Designing a nanobody against a DUF4031 domain-containing protein

The target, a DUF4031 domain-containing protein from Actinomycetota: MSVYVDQLIDYGETARKRRLPDTRWCHLTADTRQELHRFAARIGLRRTWFQDPVVSGKPWPAKPGSPHARMWHYDLTPGKRAAAIRAGAIEITNTEMSAVMNKEGR

The starting nanobody, numbered sequentially along the chain rather than by an antibody scheme: QVQLVESGGGLVQPGGSLRLSCAASGFTFSDSYFYWVRQAPGKGPEWLSHMDDDGSTIKYTDSVKGRFTISRDNAKNTLYLQMNSLKPDDTAVYYCVALPLSYGPTFYWGQGTQVTVSS

A model of the two together, with the target as the first chain:
Amino acid sequence: MSVYVDQLIDYGETARKRRLPDTRWCHLTADTRQELHRFAARIGLRRTWFQDPVVSGKPWPAKPGSPHARMWHYDLTPGKRAAAIRAGAIEITNTEMSAVMNKEGR
Amino acid sequence: QVQLVESGGGLVQPGGSLRLSCAASGFTFSDSYFYWVRQAPGKGPEWLSHMDDDGSTIKYTDSVKGRFTISRDNAKNTLYLQMNSLKPDDTAVYYCVALPLSYGPTFYWGQGTQVTVSS
């Protein structure tokens, strides 16, 4: 059972125009939902921040079984990314994150 | 490096039409989800339309259904929004947004193009 963080993406001026709290973000996921939620709680993430494309995918929910439906995660700021790494999350690239998320049955 | 560049905005009278283009590079265009999003002054973003990777799912918000049409040309790596019967309430900055399926759950945004509908 593993937990993964990908690379920070700097959204720059677009993030400021959208009034996001930080311009840089990355993603946290795991091999299973249960491990993800347990890990997220350990590093201080609230359960309501969970992004489930089938349930909370904005503005249109993802179709069950689709590639997007498998991309459930938490969004991390740089500070939370550092906390995740200290807690044992594996650093991967954005391409490797896609491979983790493309596994059938997620 | 992912890049999305919108064009085709401008000033148009009520009832007029515009076609927005979004030129894309740095990712596999045909293996991507696309969206059009607009943001009017003082308001939050409004997600207008969506197209999945093979075009089998196309969605519109109620405020633009029947007036706006999303389309793509995979050979040109370009997404389009045809906007007809424009109203003053359509005045906003329009953004092209991509979810490249090979790059994880990251949404990439263009810089936006201004559309102004006014007499």

Nothing here was tested at the bench; all structures and effects on binding are computed predictions.

What happens when the binder's CDR3 takes Leu101 to Ile, Tyr103 to Thr and Pro105 to Val? Predicted binding is far weaker, and the variant cannot be placed reliably on the target. Originally, Leu101 rests on the target's Pro67, Tyr103 only grazes the surface, and Pro105 nestles among the target's His27, Met71, His73 and Met101. Losing that well-surrounded, rigid proline is a plausible cause, though the substitutions cannot be separated.

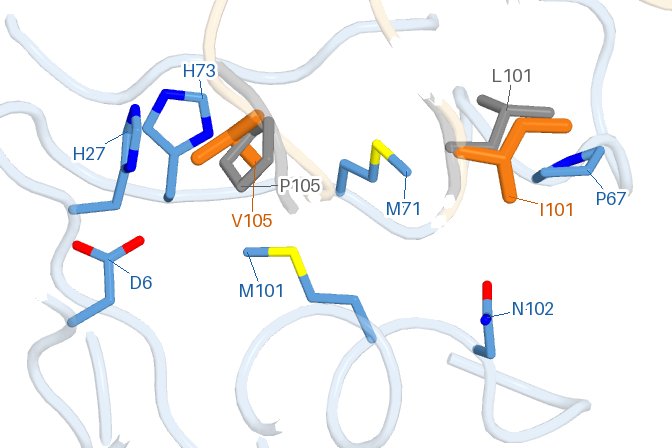
Pro105 to Val and Leu101 to Ile, overlaid on the earlier pose near the target's His27, Pro67, Met71 and Met101, with old side chains gray, new ones orange and target residues blue. Here and below, any dashes link polar atoms that lie close in one sampled model; the discussion ignores those that don't recur across predictions.

What does Phe107 to Arg do in CDR3? Predicted affinity rises, and this variant becomes the parent sequence. The phenylalanine only brushed the target's Tyr11 and His68, whereas arginine hydrogen-bonds to the backbone of the target's Lys58. The binder's Tyr108 also gains a hydrogen bond to the target's Asn94. A long polar side chain seems more useful here than a ring with little to lean on.

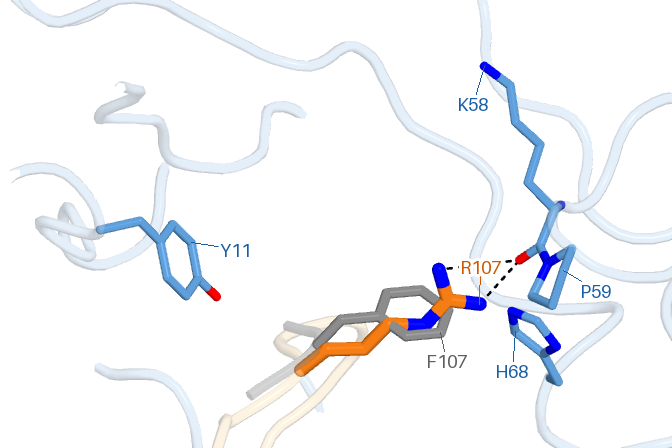
Phe107 to Arg, with the target's Tyr11, Lys58, Pro59 and His68.

How does Tyr33 to Arg fare in CDR1? It is predicted to be neutral, so the parent sequence stays. Arginine lies against the target's His68 as tyrosine did, suggesting that a long side chain can stand in for the ring. New hydrogen bonds from the framework's Gln39 and Tyr95 to the target's Arg18 bring no net gain.

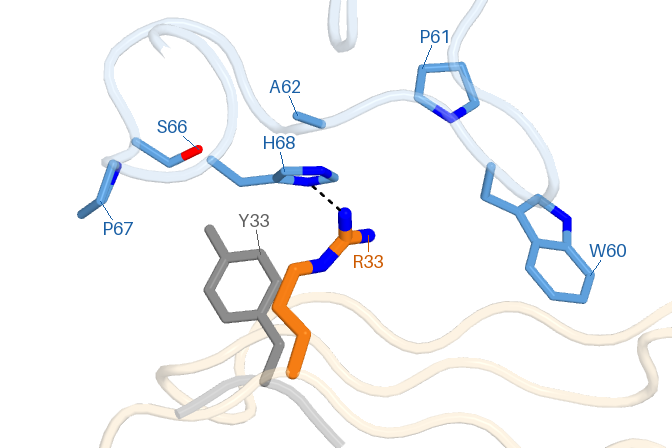
Tyr33 to Arg, with the target's Trp60, Pro67 and His68.

What about Leu101 to Val together with Tyr103 to Thr? The pair outperforms the parent sequence in silico and is carried forward. Valine keeps the contact with the target's Pro67 and the backbone hydrogen bond to its Ser98, and also reaches its His68. Threonine, like tyrosine, only skims the target's helix at Asn94, Thr95 and Ser98. A snugger fit at 101 may explain the gain, but neither substitution is isolated.

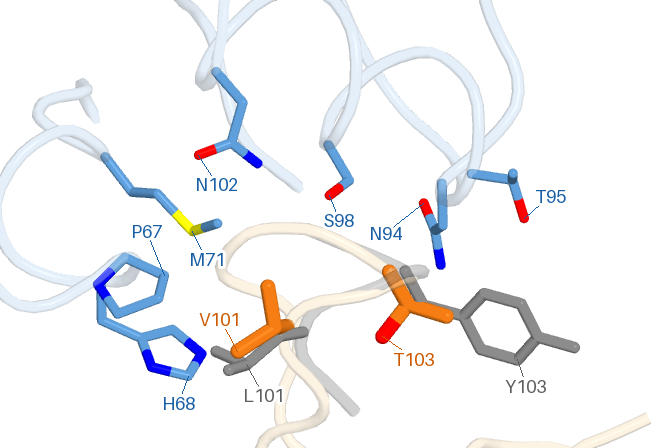
Leu101 to Val and Tyr103 to Thr, with the target's Pro67, His68, Asn94, Thr95 and Ser98.

How does the binder respond to Tyr33 to Phe, Lys59 to Arg and Tyr108 to Thr? The modelled interface deteriorates sharply. Phe33 still meets the target's His68, and Arg59 still lies on its Trp60, each adding a contact nearby. Thr108, however, loses both the packing on the target's Ile9 and the hydrogen bond to its Asn94. That makes the shortened side chain at 108 the likeliest suspect of the three.

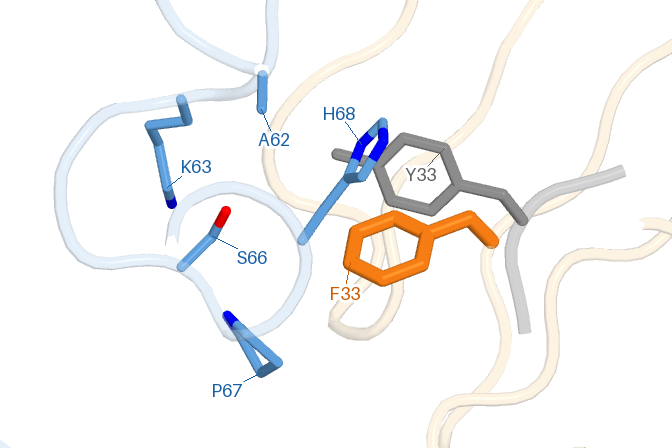
Tyr33 to Phe, with the target's Ala62, Pro67 and His68.

And Tyr33 to Asp with Thr103 to Pro? These are predicted to be strongly deleterious, leaving no dependable pose. A short, charged aspartate may be unable to cover the target's His68 as tyrosine did. Proline replaces a residue that made little contact, but it restricts the backbone and could distort CDR3. Either or both might be responsible.

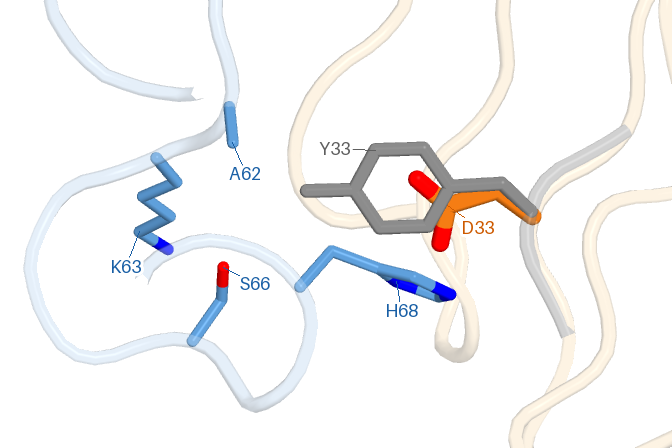
Tyr33 to Asp, overlaid on the earlier pose, with the target's Ala62, Lys63, Ser66 and His68.

What follows from the binder's Lys59 to Trp and Tyr108 to Phe? Predicted affinity falls steeply. Lysine lay along the target's Trp60, but the bulky tryptophan hardly reaches it, and the framework's Trp47 loses its contact there too. Phe108 lacks the hydroxyl needed to bond to the target's Asn94 and also leaves its Ile9. Two patches thus loosen together, which a new salt bridge from the binder's Asp54 to the target's Lys63 does not offset.

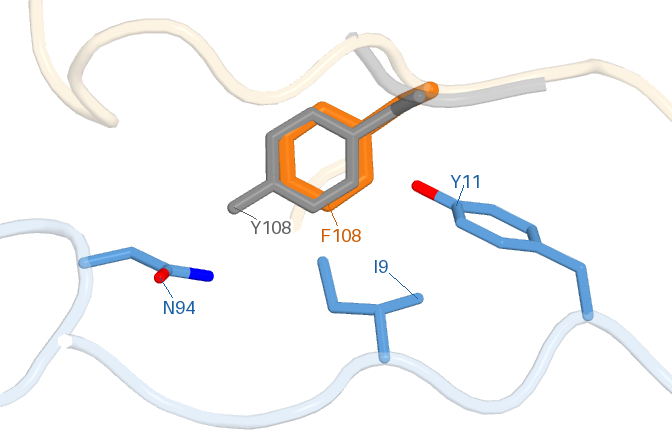
Tyr108 to Phe, with the target's Ile9, Tyr11 and Asn94.

What is the effect of His50 to Asn in CDR2 plus Arg107 to Leu? The variant underperforms in silico. Asn50 preserves the contact with the target's Trp60. In the current parent sequence, Arg107 forms a salt bridge with the target's Asp22 as well as bonding to its Lys58 backbone; leucine can do neither and merely brushes the target's Tyr11. This fits the earlier preference for arginine over phenylalanine, although Asn50 may contribute.

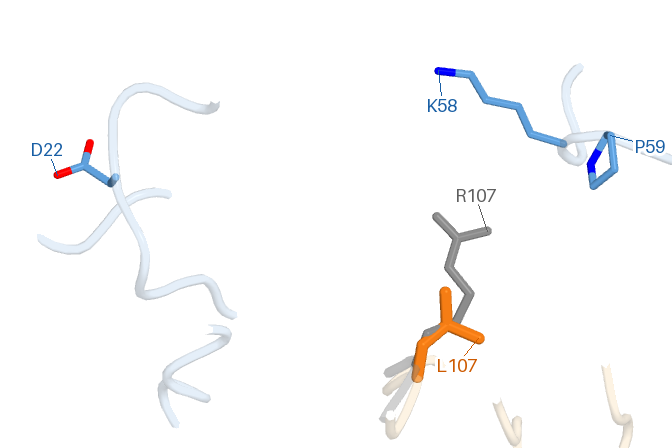
Arg107 to Leu, with the target's Asp22, Lys58 and Pro59.

What does Thr103 to Val do on its own? Predicted binding is weaker. The side chains have similar shapes, and both sit loosely beside the target's Asn94 and Ser98, but valine has no hydroxyl. The bond from the binder's Tyr108 to the target's Asn94 disappears, while some packing is gained elsewhere in CDR3. The polar face of this helix may prefer a polar neighbour, though the light contacts leave that uncertain.

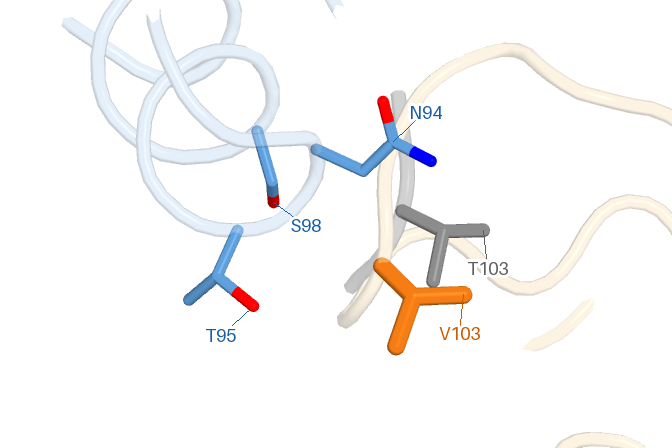
Thr103 to Val, with the target's Asn94, Thr95 and Ser98.

How does Ser56 to Ile play out in CDR2? The modelled interface is about as good as before, and the substitution is not kept. Serine hydrogen-bonded to the target's Lys63, whereas isoleucine makes no lasting contact. That bond may be worth little, or small gains elsewhere, such as the binder's Thr106 meeting the target's Ile9, may balance its loss.

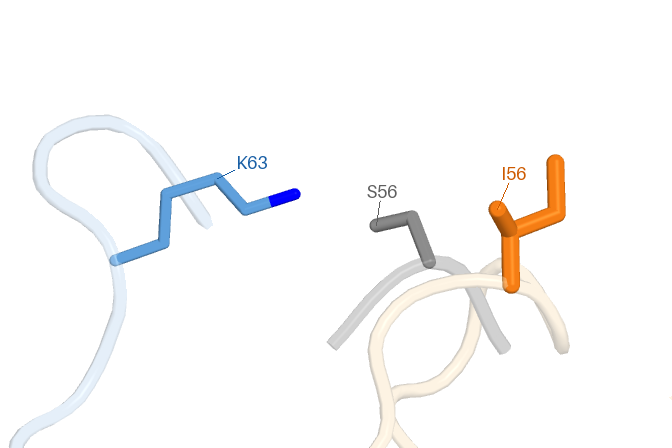
Ser56 to Ile, with the target's Lys63.

And the nearby Asp52 to Glu? It is predicted to be neutral, leaving the parent sequence unchanged. Both acids sit at the fringe of the target's Lys63, and the extra length yields no salt bridge. The binder's Ser56 loses its bond to that lysine, again at no evident cost.

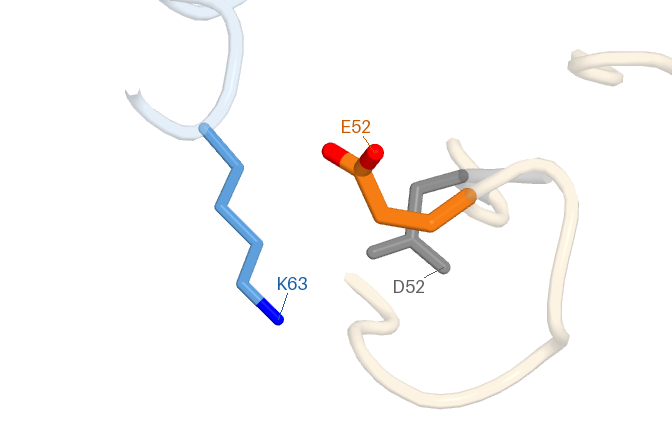
Asp52 to Glu, with the target's Lys63.

What comes of Leu99 to Trp and Pro105 to Gly in CDR3? Predicted affinity drops a long way. Tryptophan keeps leucine's contact with the target's His68 and extends to its Pro53 and Met71. Glycine makes a backbone hydrogen bond to the target's His27 but gives up proline's packing on His27, Met71 and Met101. The binder's Arg107 and Tyr108 also lose their hydrogen bonds. An emptied pocket and a floppier loop could explain this, as could crowding by the tryptophan.

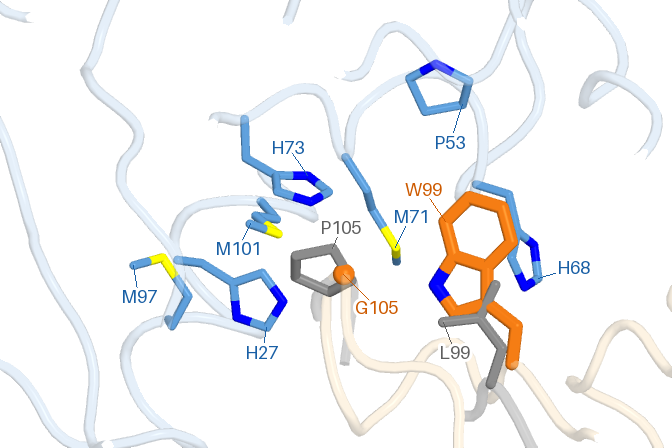
Pro105 to Gly and Leu99 to Trp, with the target's His27, Pro53, His68, Met71 and Met101.

How do the binder's Tyr33 to Pro, Asp52 to Tyr and Val101 to Pro work together? The combination is predicted to be deleterious. Tyr52 engages the target's Pro61, Ala62 and Lys63 more closely than aspartate did, and Pro33 still touches its His68. Pro101 keeps the backbone bond to the target's Ser98 but leaves its Pro67. That loss, or strain from the new prolines, may outweigh the added contacts in CDR2.

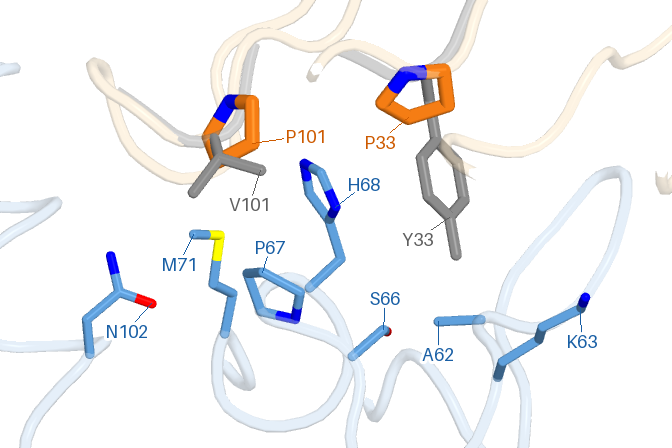
Val101 to Pro and Tyr33 to Pro, with the target's Ala62, Lys63, Pro67 and His68.

What about Tyr35 to Trp in CDR1, with Ser102 to Asp and Thr103 to Arg in CDR3? The modelled interface improves, and all three enter the parent sequence. Tryptophan retains tyrosine's contacts with the target's Pro59 and Trp60, and its larger ring also reaches the target's His68. Asp102 gains a backbone hydrogen bond to the target's Ser98, while Arg103 remains peripheral and polar. The gain cannot be assigned to any one substitution. It comes despite the loss of the bond between the binder's Tyr108 and the target's Asn94, so that bond appears dispensable.

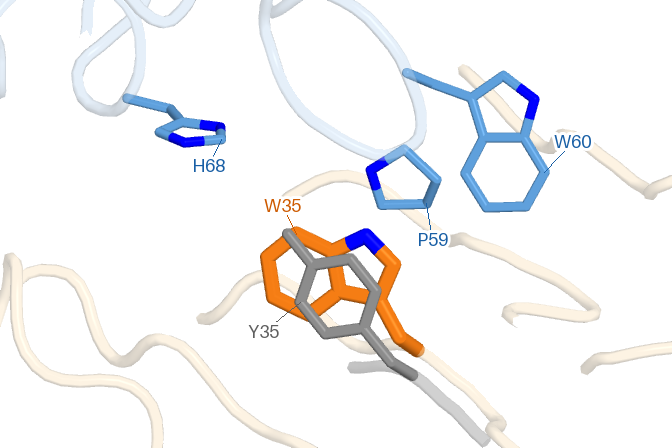
Tyr35 to Trp, with the target's Pro59, Trp60 and His68.

What happens with Val101 to Tyr and Pro105 to Tyr? The variant underperforms badly in silico, with no trustworthy placement. Valine sat against the target's Pro67, its backbone bonded to Ser98 and Asn102 on the target's helix, and proline filled the site around the target's Met71 and Met101. Large rings may simply not fit these close quarters.

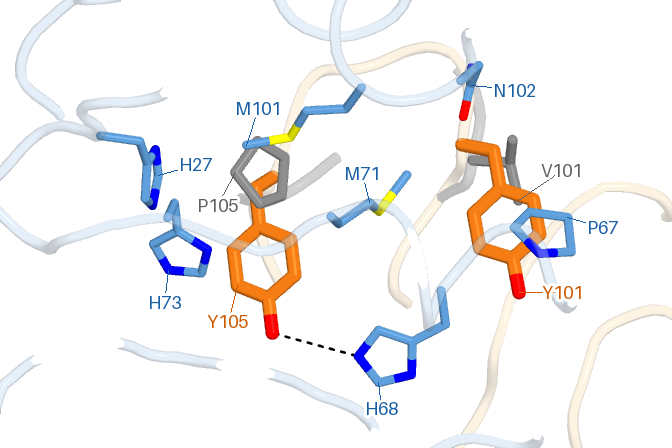
Pro105 to Tyr and Val101 to Tyr, with the target's His27, Pro67, Met71, His73 and Met101.

How does the binder take His50 to Ile, Leu99 to Tyr and Thr106 to Glu? Predicted binding is much weaker, and no convincing complex emerges. His50 had rested on the target's Trp60, and Leu99 on its His68 and Met71, while Thr106 lay loosely near its Ile9 and Tyr11. The variant reshapes both packing sites and brings a charge near hydrophobic residues, so any of the three could matter.

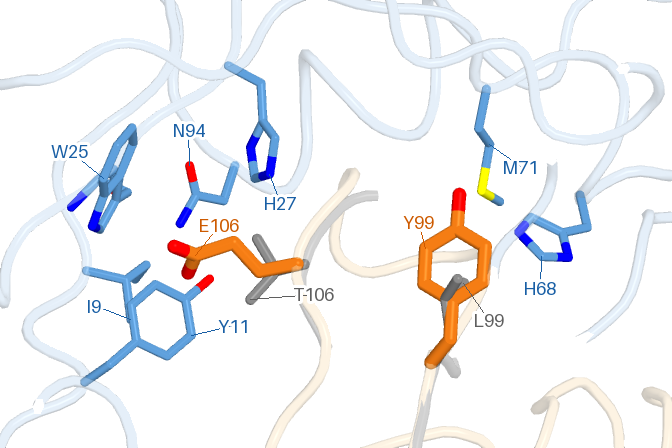
Leu99 to Tyr and Thr106 to Glu, overlaid on the earlier pose, with the target's Ile9, Tyr11, His68 and Met71.

And Leu99 to Ile with Asp102 to Lys? Predicted affinity falls sharply, and the binder's position becomes uncertain. Isoleucine branches closer to the backbone than leucine and may sit poorly against the target's His68 and Met71. Asp102 bonded to the target's Ser98 through its backbone, which lysine could also do, so that contact does not explain the result, though the charge reversal may play a part.

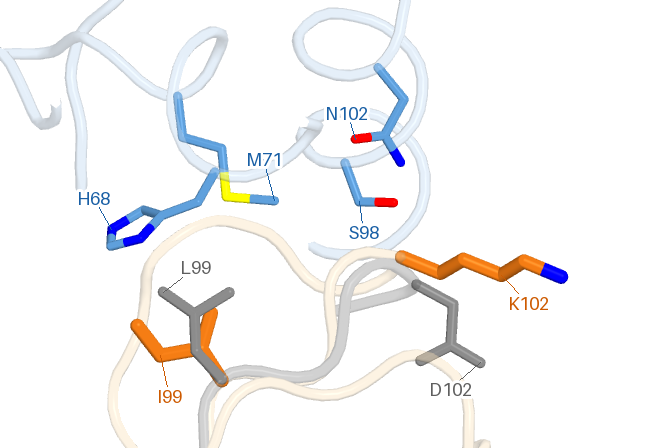
Asp102 to Lys and Leu99 to Ile, overlaid on the earlier pose, with the target's His68, Met71, Ser98 and Asn102.

What does Leu99 to Gly do alone? It is predicted to be highly deleterious, again without a reliable pose. Glycine removes the side chain that lay on the target's His68 and Met71 and makes the loop more flexible. With nothing else changed, this is the most direct evidence that the binder depends on position 99.

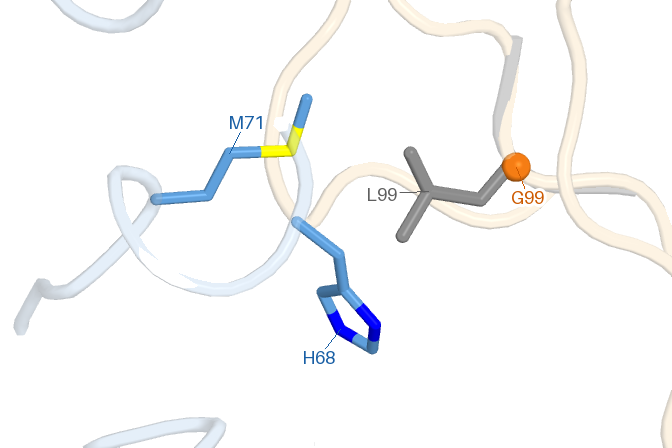
Leu99 to Gly, overlaid on the earlier pose, with the target's His68 and Met71.

The best design overall carries Tyr35 to Trp, Leu101 to Val, Ser102 to Asp, Tyr103 to Arg and Phe107 to Arg. It far outperforms the starting nanobody in silico, and its interface is modelled with confidence.

Its sequence is: QVQLVESGGGLVQPGGSLRLSCAASGFTFSDSYFWWVRQAPGKGPEWLSHMDDDGSTIKYTDSVKGRFTISRDNAKNTLYLQMNSLKPDDTAVYYCVALPVDRGPTRYWGQGTQVTVSS

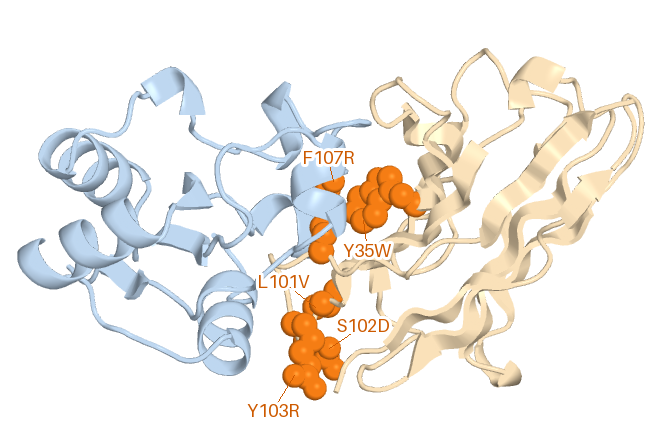
The whole final complex, with the target pale blue, the binder pale orange and side chains that differ from the start as orange spheres.

What does this target want from a binder? The predictions favor a closely fitted hydrophobic CDR3: Leu99 on the target's His68 and Met71, a compact Val101 on its Pro67, and Pro105 among its His27, Met71, His73 and Met101. The binder's backbone at 101 and 102 bonds to the target's helix around Ser98. The binder's Trp35, Trp47, His50 and Lys59 gather around the target's Trp60, Tyr33 or an arginine in its place covers the target's His68, and framework residues including Trp109 meet the target's helix from Thr14 to Arg18.

At the binder's edges, the predictions favor a polar residue at 103 and arginine at 107, although that arginine's bonds are not retained in the final model. Modest changes at 52 and 56 matter little. Avoid hydrophobic residues at 107, and be wary of replacing Tyr108 or placing proline or a large ring at 101. Above all, keep Leu99 and Pro105: every variant that altered either is predicted to bind far more weakly, though only position 99 was tested alone.